# Nanobody substitutions at the interface with a DUF7734 protein

The target was a DUF7734 domain-containing protein from an unclassified Pseudanabaena.

Target sequence: MVRGICQRLEEYSIKYPQEVLFVRLEADGHFDEVAIFKGFSSSLMHPTAFDPDMPVIPDDAKILEVDRAKAPYNPKVPEYIERNITWAQFKKKMAKAGIKI

Starting nanobody, numbered sequentially along the chain: QVQLVESGGGLVQPGGSLRLSCAASRSIDDFISSGWYRQAPGKERESVASHNYDGNTYYADSVKGRFTISRDNAKNTVYLQMNSLKPEDTAVYYCTTVDFADIKYSWGQGTQVTVSS

All structures and outcomes below were computed, and none rests on a binding measurement.

## CDR3 and the target's strands

The first mutant was A101I/I103M, in CDR3. Binder A101 had only grazed target F37 and P72, while I103 lay against A35 and F37 and made a backbone hydrogen bond to S42. The mutant came out behind the starting design in the prediction and was dropped. M103 kept those contacts and reached target V20, but binder F100 lost P72, which may have outweighed the gain.

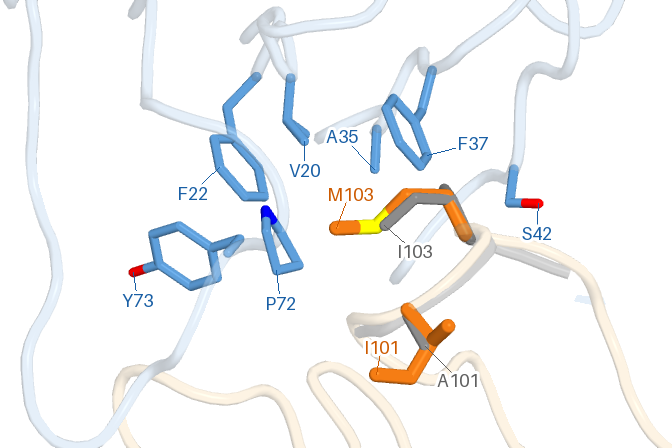
A101I/I103M near target V20, A35, F37 and P72, with old side chains gray, new ones orange and target residues blue. Throughout, dashed lines are the polar contacts of just the one model drawn; the text goes by what most predictions agree on, which may be fewer bonds.

I103T/K104F changed the same isoleucine and its neighbor K104, which rested on target F40. The prediction put it behind. F104 spread over target A35, F37 and F40 to S42, but T103 made no lasting contact, and binder Y105 lost S43 and P47. The phenylalanine seemed to have taken over the patch at its neighbors' expense.

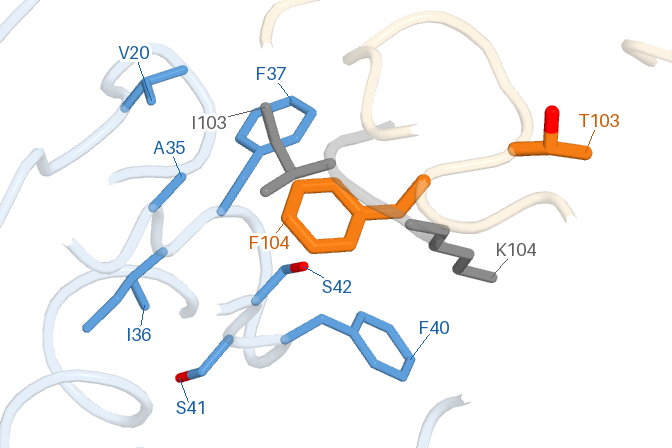
I103T/K104F beside target A35, F37 and F40.

## The loops around target L44 and P47

In I32Y/Y105S, the CDR1 isoleucine had touched target L44, Y73 and P75, and the CDR3 tyrosine had contacted S42 and P47 and hydrogen-bonded to the S43 backbone. The mutant came out about level and was not kept. Y32 traded target P75 for F22, while S105 only brushed S42 and A49. A gain at one site may have offset a loss at the other.

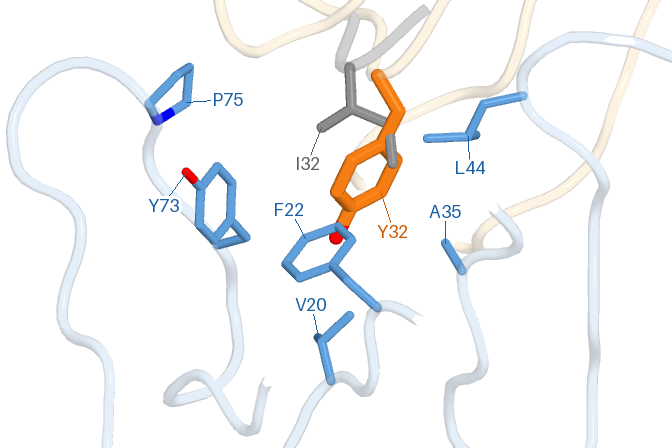
I32Y among target F22, L44, Y73 and P75.

S50R/Y105T replaced that tyrosine again, along with CDR2 S50, which skimmed target L44 and M45. It fell behind in the prediction. No reliable binding arrangement emerged, so contacts could not show which substitution was responsible.

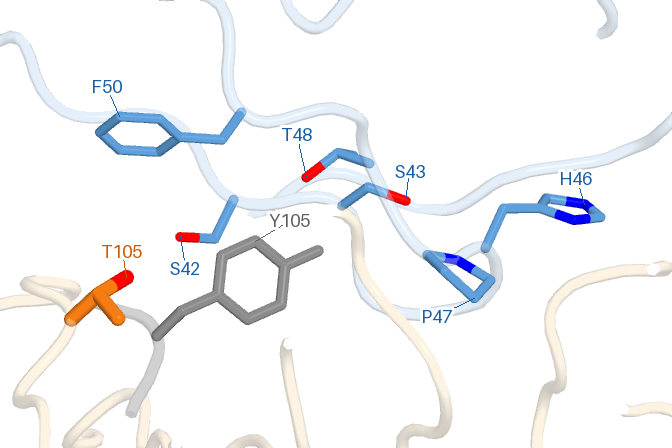
Y105T near target S42, S43 and P47.

## CDR1, CDR2 and the charged rim

D29E/N52D altered CDR1 D29, salt-bridged to target K76, and CDR2 N52, which lay against target L44. It came out far behind, and the model could not place it with confidence. A new charge beside a leucine was a plausible cause, though the longer acid at position 29 could have contributed.

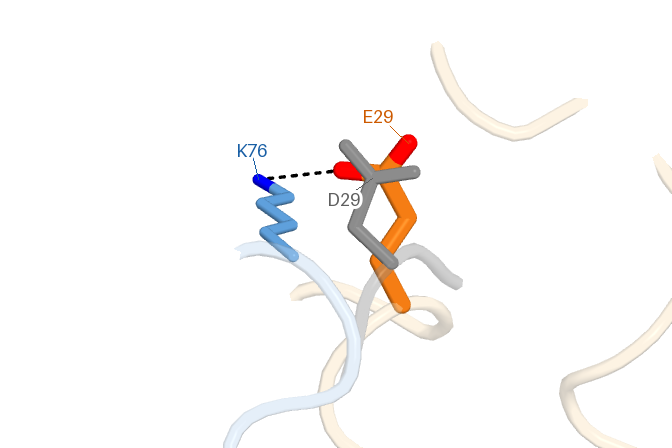
D29E beside target K76.

I28L changed a CDR1 residue with no persistent target contact. The prediction placed it behind. L28 also stayed clear of the target, yet binder I32 and Y53 lost P75, and F100 lost P72. Position 28 may therefore have helped to shape the binding loops.

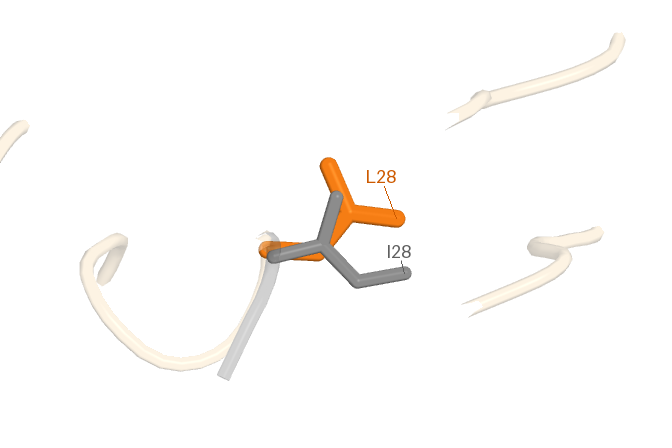
I28L, with no target residue close enough to be drawn.

D54R reversed the charge of a CDR2 aspartate lying near the similarly negative target E33. This mutant came out behind. R54 formed a salt bridge with E33 but approached the positive target R24 and R83, and CDR1 lost packing against target Y73, P75 and K76. Those costs apparently exceeded the benefit.

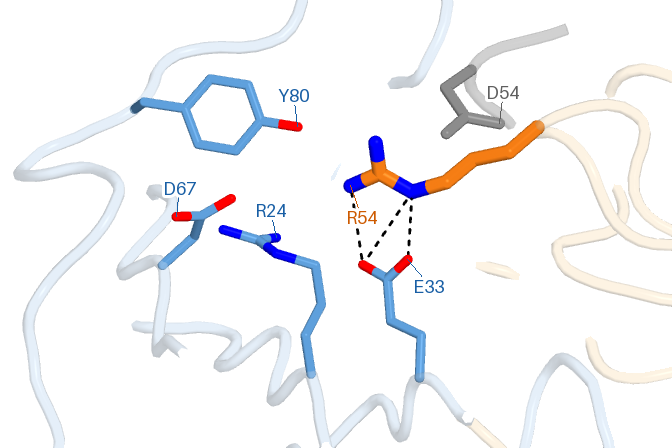
D54R among target R24, E33 and D67.

## The hydrophobic patch at target F22, A35 and F37

I103A shortened the CDR3 side chain that covered target A35 and F37. It came out far behind in the prediction. The complex could no longer be modelled reliably, suggesting that hydrophobic bulk here anchored the loop.

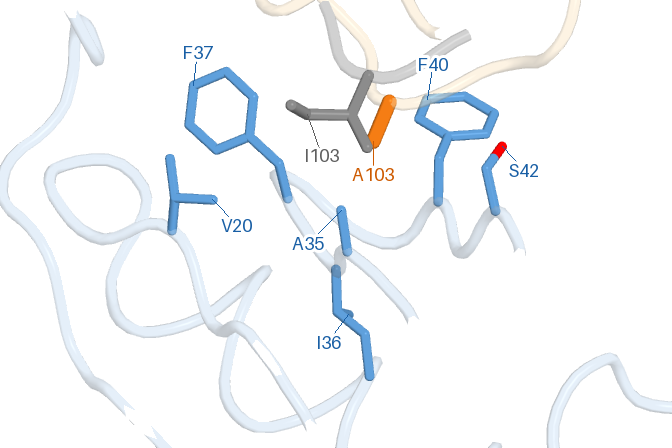
I103A facing target A35, F37 and S42.

I32L/I103V changed the CDR1 isoleucine on target L44, Y73 and P75 and the CDR3 isoleucine on A35 and F37. The pair came out ahead and replaced the starting sequence as the working design. L32 exchanged target P75 for F22, and V103 preserved the isoleucine's contacts, including the backbone hydrogen bond to S42. A better hydrophobic fit was a likely reason, but neither substitution was tested alone.

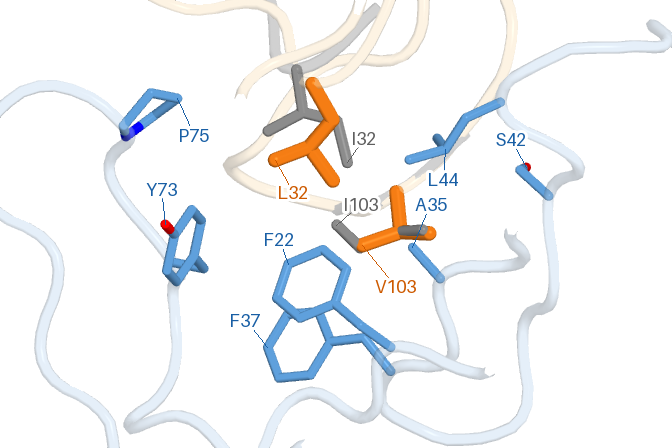
I32L/I103V against target F22, A35, F37, L44 and Y73.

## CDR2 against target L44 and M45

N52Y enlarged a CDR2 residue that, in the new working design, only brushed target L44 and M45. The prediction left it far behind. No dependable bound structure was found, perhaps because the site had no room for a ring.

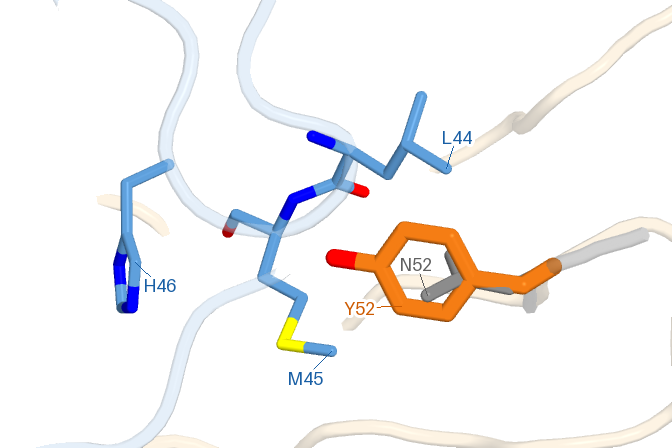
N52Y laid onto the earlier design's pose, near target L44, M45 and H46.

N52I/V103Y replaced the same asparagine and the CDR3 valine on target A35 and F37. It came out behind the working design. I52 settled against target L44 and M45, while Y103 kept the valine's contacts, reached V20 and hydrogen-bonded to the Y73 backbone. These added contacts did not explain the result.

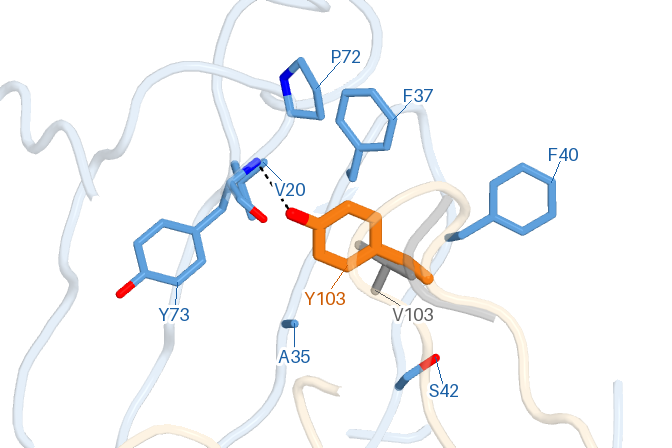
V103Y among target V20, A35, F37 and Y73.

S50W put a large ring in place of the CDR2 serine at the edge of target L44 and M45. It too fell behind. W50 engaged them no more closely than serine had, so its bulk probably brought strain without useful packing.

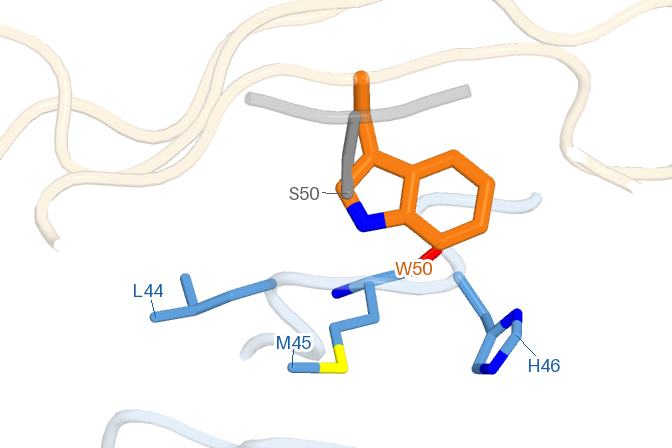
S50W beside target L44, M45 and H46.

N52T put a small, branched residue where the binder's asparagine had lightly touched target L44 and M45. It came out ahead in the prediction and joined the working design. T52 sat against L44, where its methyl group plausibly supplied nonpolar contact without extra length or charge.

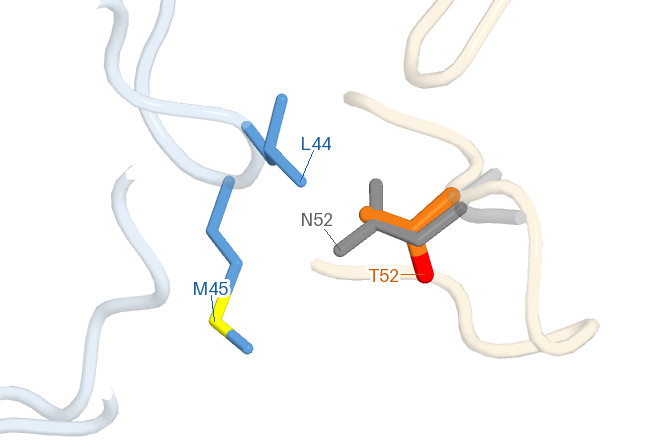
N52T next to target L44 and M45.

S50L removed a binder serine that now hydrogen-bonded to the target M45 backbone and contacted M45 and P47. The mutant came out far behind. The nanobody shifted, bringing L50 against target F31 and L44; binder L32 lost L44 and Y73, and S33 lost its hydrogen bond to the L44 backbone. Together with the arginine and tryptophan mutants, this suggested that position 50 needed to stay small.

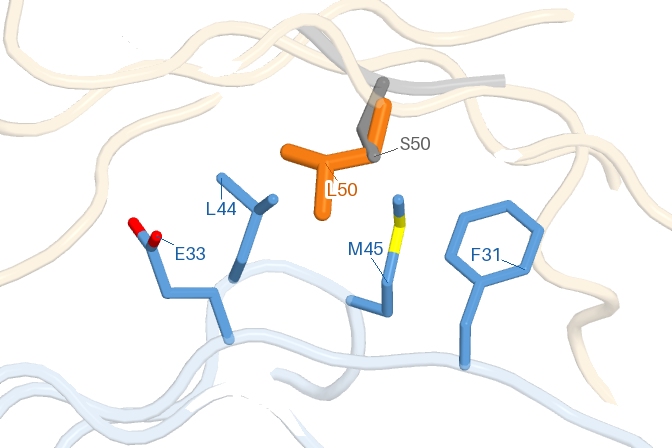
S50L with the old binder laid onto the new pose, near target F31, E33, L44 and M45.

## The edges at target E33 and F40

Y53F/D54R changed adjacent CDR2 residues. Y53 had contacted target F22, L44, Y73 and P75 and hydrogen-bonded to E33, whose negative charge lay close to binder D54. The prediction put the pair ahead, and both were carried forward. F53 gave up only E33, while R54 formed salt bridges with target E33 and D67, despite remaining near R24 and R83. Since D54R alone had fallen behind, removing the hydroxyl may have let the arginine settle between the acids, although the substitutions adopted in between could also have mattered.

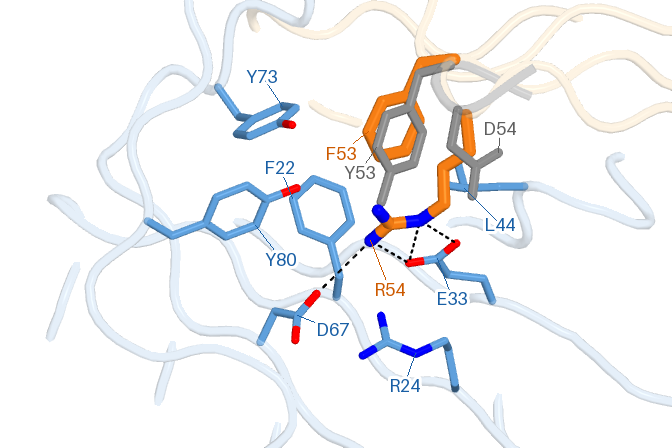
Y53F/D54R among target F22, R24, E33, L44 and D67.

K104R replaced the CDR3 lysine resting on target F40. It came out about even with the working design and was not adopted. R104 kept the F40 contact, suggesting that either long, positive side chain could lie along the ring.

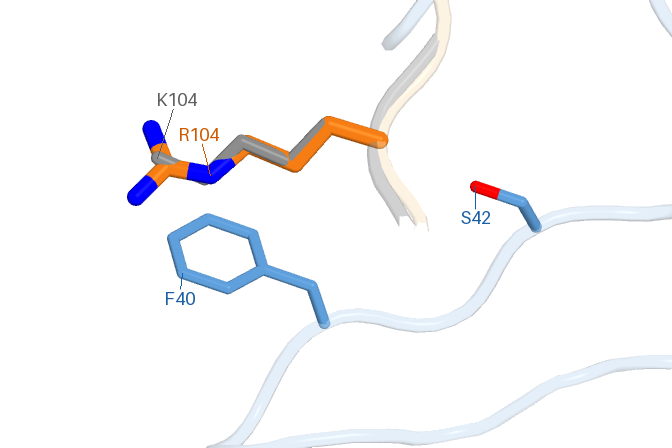
K104R beside target F40 and S42.

## The whole interface

The best design carried I32L/N52T/Y53F/D54R/I103V. It came out far ahead of the start in the prediction, with a confidently modelled interface.

Final sequence: QVQLVESGGGLVQPGGSLRLSCAASRSIDDFLSSGWYRQAPGKERESVASHTFRGNTYYADSVKGRFTISRDNAKNTVYLQMNSLKPEDTAVYYCTTVDFADVKYSWGQGTQVTVSS

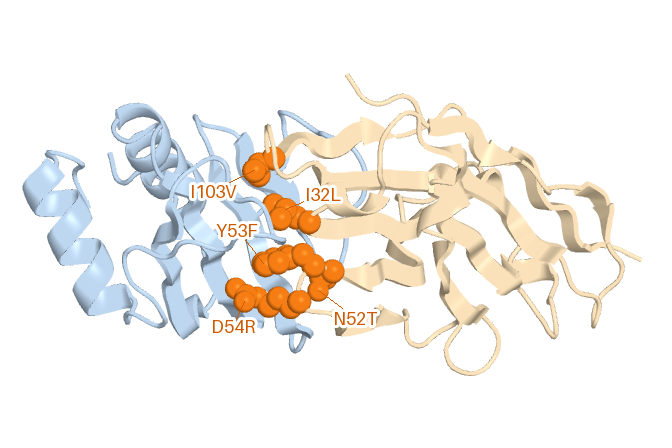
The final complex, with the target pale blue, the binder pale orange and side chains that differ from the start as orange spheres.

The predictions favored hydrophobic cover for target F22, L44, Y73 and P75, supplied by binder L32 and F53, with F100 alongside on target P72 to P75. Over target A35 and F37, they favored valine or isoleucine at binder position 103. Beside target L44 and M45, they preferred small residues: threonine at 52, and serine at 50, which, like binder S33, hydrogen-bonded to the target backbone. Arginine at 54, paired with target E33 and D67, was favored only in the design that also carried F53. Binder position 104 accepted lysine or arginine, and Y105 made broad contacts without being shown to be essential.

The predictions argued against enlarging binder S50, placing tyrosine at 52, shrinking position 103 to alanine or swapping I28 for leucine. They also disfavored aspartate at 52 and threonine, methionine or tyrosine at 103, though each was seen only alongside another substitution. Overall, they favored closely fitting side chains over bulkier ones that simply touched more of the target.